Single-residue variants of a minibinder against UPF0102 protein GX474_08500

The target was the bacterial UPF0102 protein GX474_08500. Its binding site combined residues from β-strands with neighbouring loops and helices.

Target sequence: MPTFVHREESMEGKKRDTLKTGRRGEELAVNYLKSKGFQIFHTNWRAGHKELDIVAGKDGTIHFIEVRSRSRGSIVSPEQTVDRSKQRMVMAAARIYMARYNIRAEARFDVMALVFGPEGTEGSDYELKYIPDAFTLLL

Starting minibinder, 78 residues: HMTEEEKLKNALFFIPIAVSIKLSELQEEAEEYGLTEEEVKKLADEIYDEIAEQYMAQVESEENKEIVKKFVEEKRAQ

Predicted starting complex, target first:
Amino acid sequence: MPTFVHREESMEGKKRDTLKTGRRGEELAVNYLKSKGFQIFHTNWRAGHKELDIVAGKDGTIHFIEVRSRSRGSIVSPEQTVDRSKQRMVMAAARIYMARYNIRAEARFDVMALVFGPEGTEGSDYELKYIPDAFTLLL
Amino acid sequence: HMTEEEKLKNALFFIPIAVSIKLSELQEEAEEYGLTEEEVKKLADEIYDEIAEQYMAQVESEENKEIVKKFVEEKRAQ
Repeated sequence: MPTFVHREESMEGKKRDTLKTGRRGEELAVNYLKSKGFQIFHTNWRAGHKELDIVAGKDGTIHFIEVRSRSRGSIVSPEQTVDRSKQRMVMAAARIYMARYNIRAEARFDVMALVFGPEGTEGSDYELKYIPDAFTLLL
Repeated sequence: HMTEEEKLKNALFFIPIAVSIKLSELQEEAEEYGLTEEEVKKLADEIYDEIAEQYMAQVESEENKEIVKKFVEEKRAQ
């Protein structure tokens, strides 16, 4: 796995921690998906105010994967933070994506939940949980 | 772990999707930058070549690599 050597000039406490965790989470999610045989079509796809974290394909299905991450010690589990409003936004974005690219495949909406150790630790200090078809699992 | 047959089936399934995505992005670029029809054709050919290379690499046997290559050529001709 390549190492990030490029960095911003300044480090801002909690704000930078949140951004770094989010970007690290998406990178780890992509690497996990590739290791499971997924084809990655887009990351951080945007159309207007609509956003999709990861769009990937496998076994005749296109997957829209929402990446949720937090630092260890947070009270709220990342998989529990995908509320119905966010789910509807992601599904709307997926519809736009599939129409734009004329995609006629079965669609699935998944969550990749990550919990990181303290900032500055590497690789082995995270937990990853892939939750396929997660938008129906909030009950 | 995918079998060789599953790898081929996966490649043939996703090639049309990859083509559609890349050609749609090319069309958007062409409109934004005013690309000529000749420039668009050249870039489209490059896209098909790249997709063929990408998906040929996803199968192991030379027979399946040829099947993938031929399938991409069929999409190019459409």

On the target, the site included Gln39, Phe41, His42, Gly57 and Lys58 in strands, Arg100 and Tyr101 in a helix, and Gly37, Asp59, Gly60, Asn102, Ile103 and Ala105 in loops. Binding was never measured, and all structures and effects described here were computed predictions. Each step made a change to the current lead, initially the starting design, and was compared with that lead.

1. Q58S, in binder helix 2, ranked lower. Gln58 had formed a hydrogen bond with target Gln39, whereas serine made no lasting contact, probably because it was too short to span the gap.

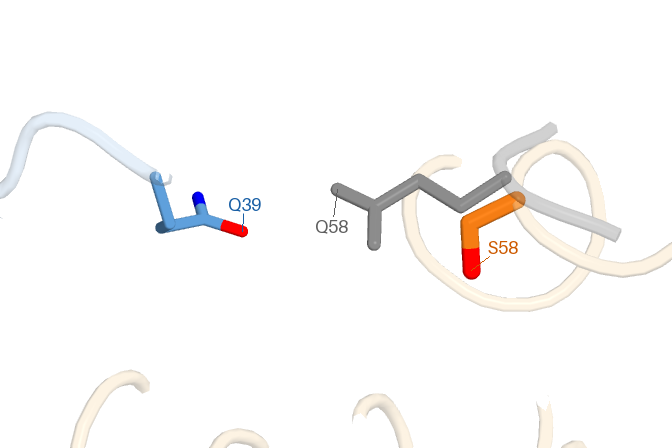
Q58S near target Gln39, with the old side chain in gray, the new one in orange and the target in blue. Each close-up shows one of several predicted models, with close polar atoms joined by dashes; the text follows the consensus of the predictions, so the two can differ.

2. The predicted effect of S20H, in binder helix 1, was negative. Ser20 had hydrogen-bonded to the backbone of target Tyr101, while histidine simply rested against that residue. A small hydroxyl group appeared better suited than a ring to approaching the main chain.

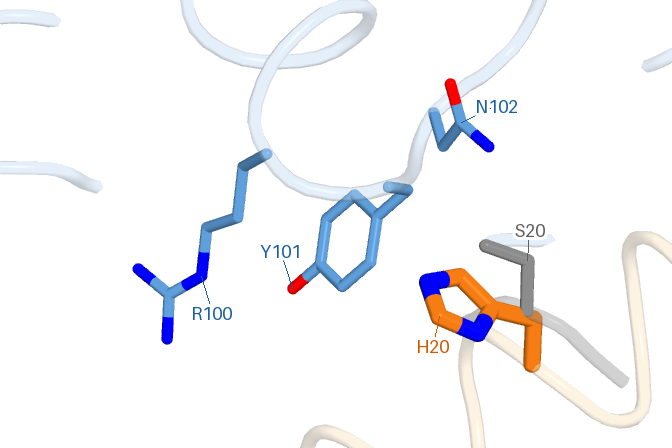
S20H beside target Arg100, Tyr101 and Asn102.

3. F14H, also in helix 1, was predicted to bind worse. Phe14 had lain against target Gln39, Phe41, Gly57, Lys58 and Gly60. Histidine added a hydrogen bond to the Gly57 backbone but lost Lys58 and Gly60, and binder Ser20 lost its bond to target Tyr101. These losses may have outweighed the gain.

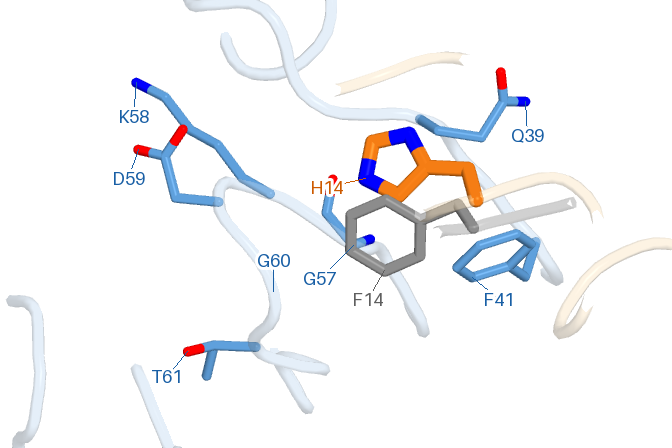
F14H among target Gln39, Phe41 and Gly57 to Thr61.

4. E25H ranked far lower. Glu25, in binder helix 1, had hydrogen-bonded to target His42. With histidine in its place, the binder could not be docked reliably, leaving no new contacts to interpret. Loss of the carboxylate, a good hydrogen-bond acceptor, was a plausible cause.

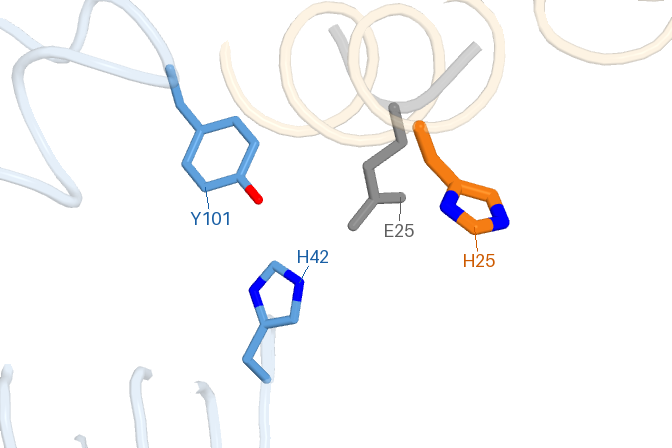
E25H with target His42 and Tyr101.

5. E25A had a strongly negative predicted effect. Alanine gave up the bond to target His42 and made no persistent contact. Binder Ile21 came against His42, but binder Phe14 and Tyr55 lost their packing with target Gly60 and Gln39, respectively. The acidic side chain may thus have helped to seat the wider interface.

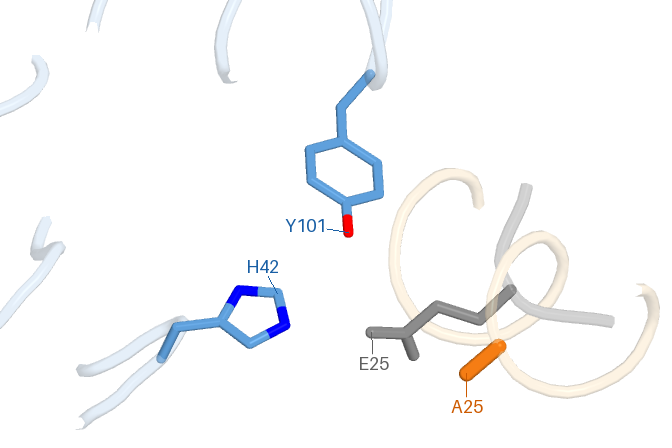
E25A with target His42 and Tyr101.

6. E25L was predicted to bind much more weakly. Leucine offered bulk similar to glutamate but could not hydrogen-bond to target His42 through its side chain, and the binder's placement became uncertain. Size alone seemed insufficient here.

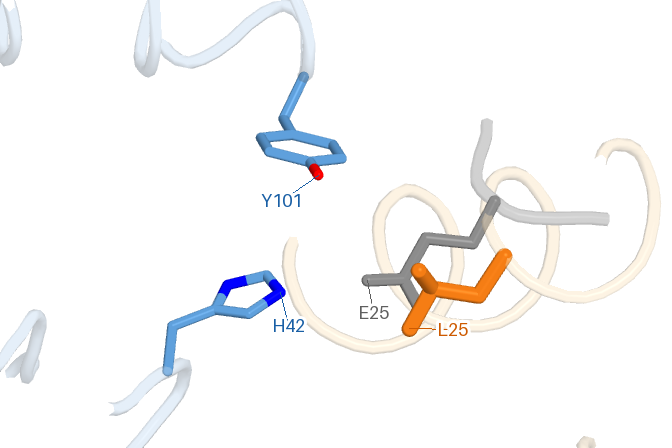
E25L with target His42 and Tyr101.

7. E28Q left the ranking essentially unchanged and was not retained. Both side chains, farther along binder helix 1, only grazed target Arg100, suggesting that the negative charge contributed little in this design.

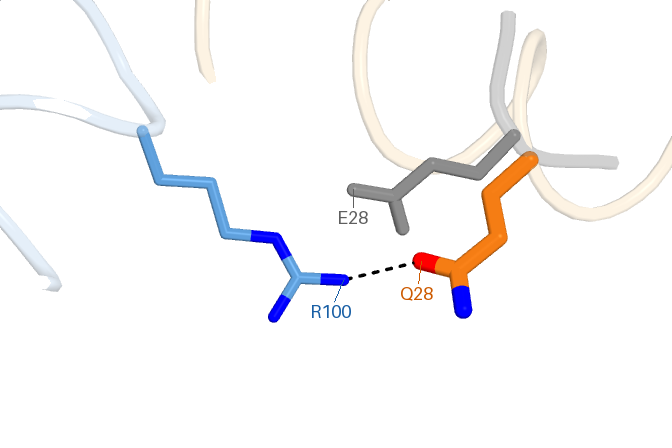
E28Q near target Arg100.

8. Q54F, in binder helix 2, ranked lower. Gln54 had made marginal contact with target Gln39. Phenylalanine settled against that residue, but the hydrogen bond to it from binder Gln58 disappeared. As in step 1, losing this bond accompanied a poorer result, and the added nonpolar contact apparently did not compensate.

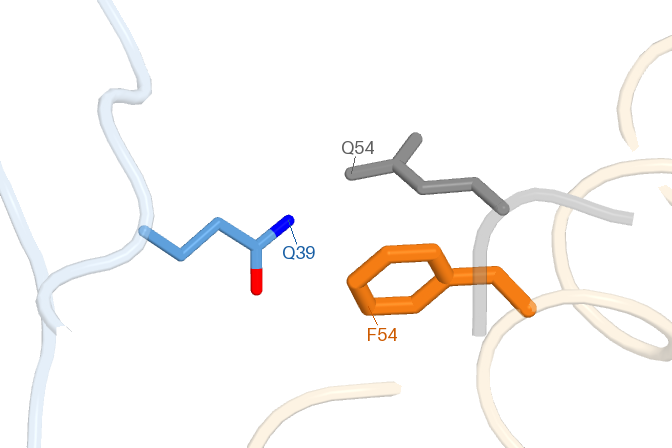
Q54F near target Gln39.

9. E25D was predicted to bind better and replaced the starting design as the current lead. Aspartate preserved the hydrogen bond to target His42 and added both a hydrogen bond and packing with target Tyr101. Binder Ile17 also reached target Ile62. The shorter side chain kept the carboxylate and may have let helix 1 sit more snugly in this background.

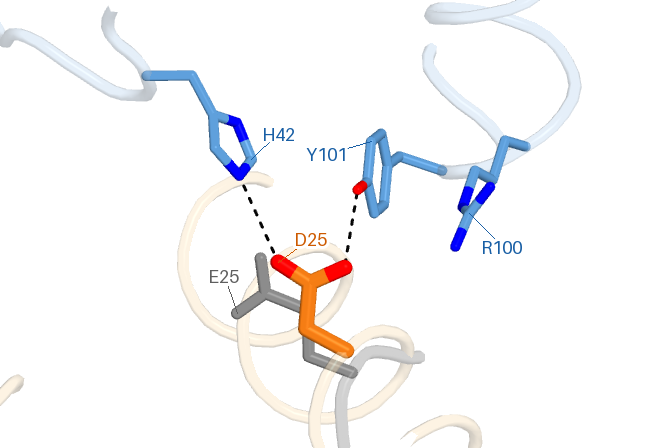
E25D with target His42, Arg100 and Tyr101.

10. For I17M, made in the Asp25 lead, the predicted effect was negative. Ile17, in binder helix 1, had occupied a hydrophobic patch formed by target Phe41, Ile62 and Ile103. Methionine kept Phe41 and Ile103 but missed Ile62. Its flexible, unbranched chain probably matched the patch less well.

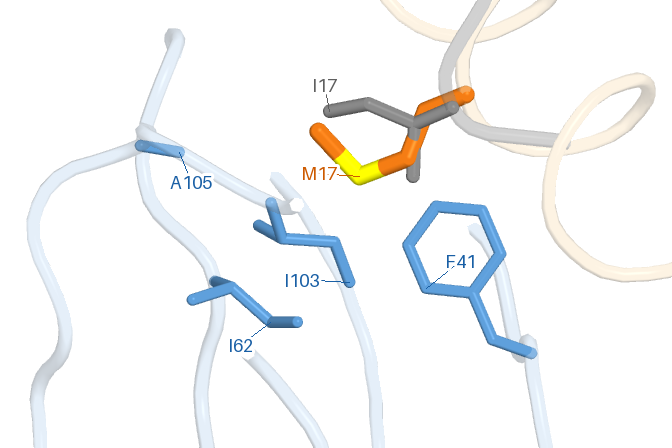
I17M among target Phe41, Ile62, Ile103 and Ala105.

11. I17F ranked far below the current lead. In place of the isoleucine contacts with target Phe41, Ile62 and Ile103, no dependable binding arrangement emerged. The rigid ring may have been too large. Together with step 10, this suggested that shape mattered as well as hydrophobicity.

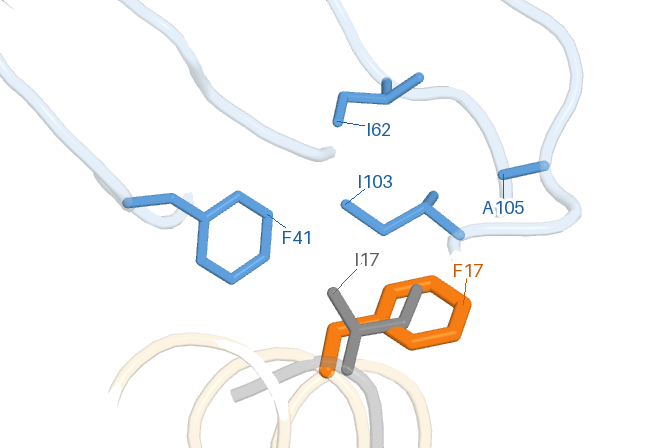
I17F among target Phe41, Ile62, Ile103 and Ala105.

12. D25T was predicted to bind more weakly. Threonine lost the hydrogen bonds that aspartate had made with target His42 and Tyr101, and merely brushed the tyrosine. A neutral hydroxyl seemed a poor substitute for the carboxylate.

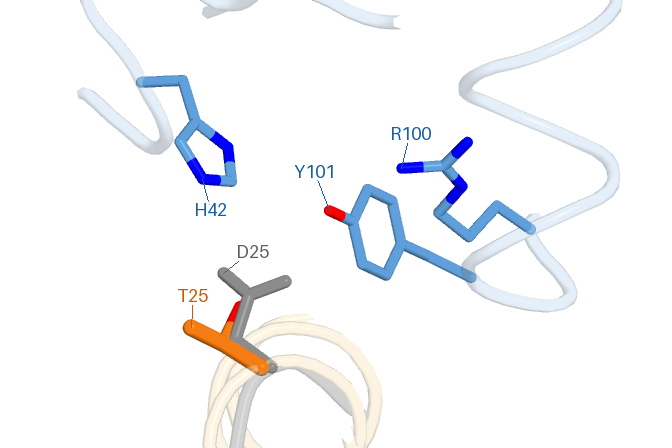
D25T with target His42, Arg100 and Tyr101.

13. F14N ranked higher, making F14N+E25D the current lead. Asparagine kept contact with target Gln39, Phe41 and Gly57, but not Lys58 or Gly60. Elsewhere, binder Phe13 met target Thr61, binder Ile21 met target His42, and binder Gln54 hydrogen-bonded to target Gln39. However, binder Ile17 left target Ile62, and binder Asp25 lost its bonds to target His42 and Tyr101. These mixed shifts did not clearly explain the gain, or why asparagine fared differently from histidine.

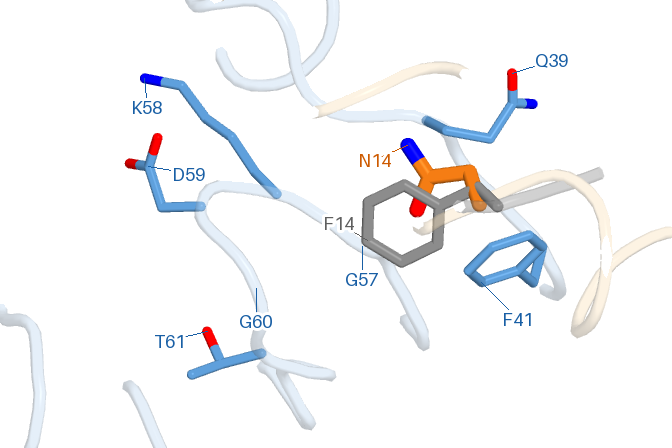
F14N among target Gln39, Phe41 and Gly57 to Thr61.

14. The predicted effect of N10K was strongly negative. Asn10, early in binder helix 1, had hydrogen-bonded to the backbone of target Asp59, whereas the lysine variant had no well-defined position on the target. A long, charged chain probably could not reproduce the close approach of the short amide to this loop.

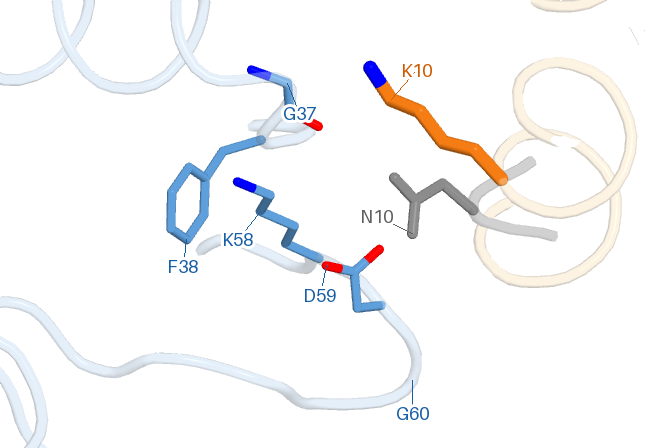
N10K near target Gly37, Phe38 and Lys58 to Gly60.

15. S20T was predicted to bind far worse. In the current lead, Ser20 had only skimmed target Tyr101 and Asn102. Threonine pressed against Tyr101, and binder Asp25 regained its hydrogen bond and packing with that residue. The contacts therefore did not account for the large drop, although both threonine and histidine (step 2) suggested little tolerance for added bulk.

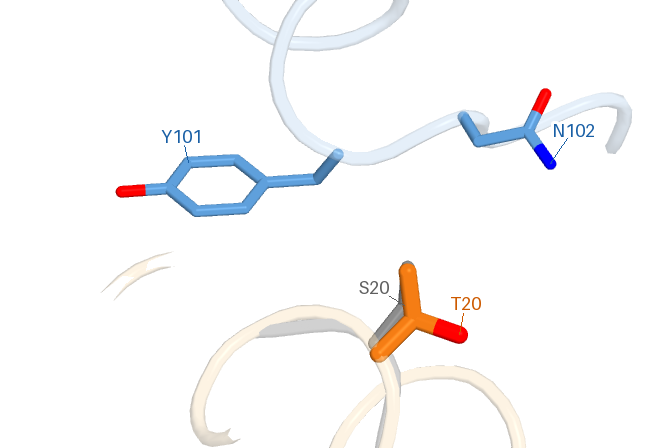
S20T beside target Tyr101 and Asn102.

16. D25E was predicted to bind more tightly and was retained. Asp25 had been only loosely in touch with target Arg100 and Tyr101, while glutamate restored the bond to His42 and lay against Tyr101. Binder Asn10 and Asn14 gained hydrogen bonds to the backbones of target Gly37 and Gly57, respectively, and binder Phe13 shifted from target Gly60, Thr61 and Ala105 to Asp59. The contrast with step 9 suggested that the preferred length of the acid depended on binder residue 14, with the longer reach suiting asparagine.

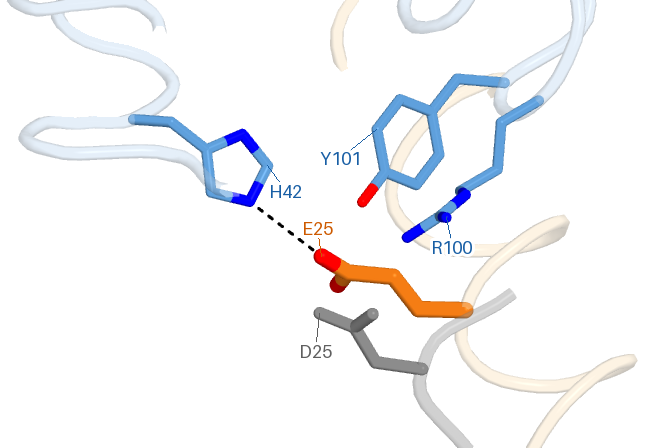
D25E with target His42, Arg100 and Tyr101.

The design from step 16 was the best overall. With Glu25 restored, it differed from the starting design only by F14N, yet it ranked far higher, and its interface was predicted with confidence.

Final sequence: HMTEEEKLKNALFNIPIAVSIKLSELQEEAEEYGLTEEEVKKLADEIYDEIAEQYMAQVESEENKEIVKKFVEEKRAQ

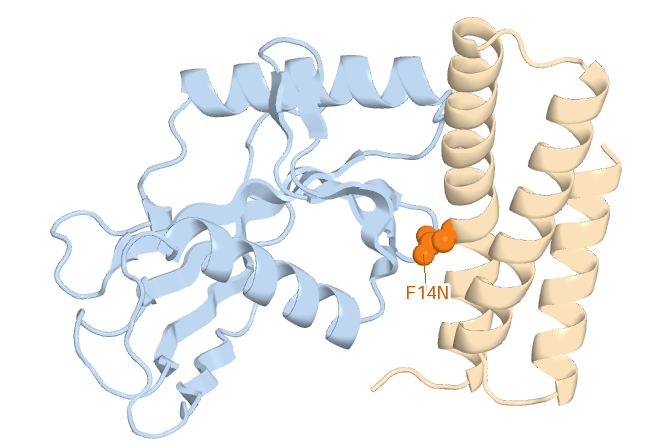
The final complex, with the target in pale blue, the binder in pale orange and the F14N side chain as orange spheres.

Overall, the predictions favored a binder whose helix 1 carried a hydrophobic centre flanked by polar side chains. At one end, short amides suited the target's main chain: in the final model, binder Asn10 hydrogen-bonded to the backbones of target Gly37 and Asp59, and binder Asn14 to the backbone from Gly57 to Gly60. In the centre, binder Ile17 and Ile21 covered target Phe41 and Ile103, although position 21 was never varied. Farther along, the predictions favored a small serine at binder position 20, against the backbone of target Tyr101 and Asn102, and a carboxylate at position 25 able to reach target His42, preferably glutamate when Asn14 was present. On helix 2, they favored glutamines at positions 54 and 58 as partners for target Gln39. Binder Glu28 formed a salt bridge with target Arg100 in the final model, but its charge had made little difference when tested.

The changes most strongly disfavored were lysine at binder position 10, phenylalanine at 17, threonine at 20, and histidine, alanine or leucine at 25. Smaller predicted penalties followed histidine at 14 or 20, methionine at 17, threonine at 25, phenylalanine at 54 and serine at 58.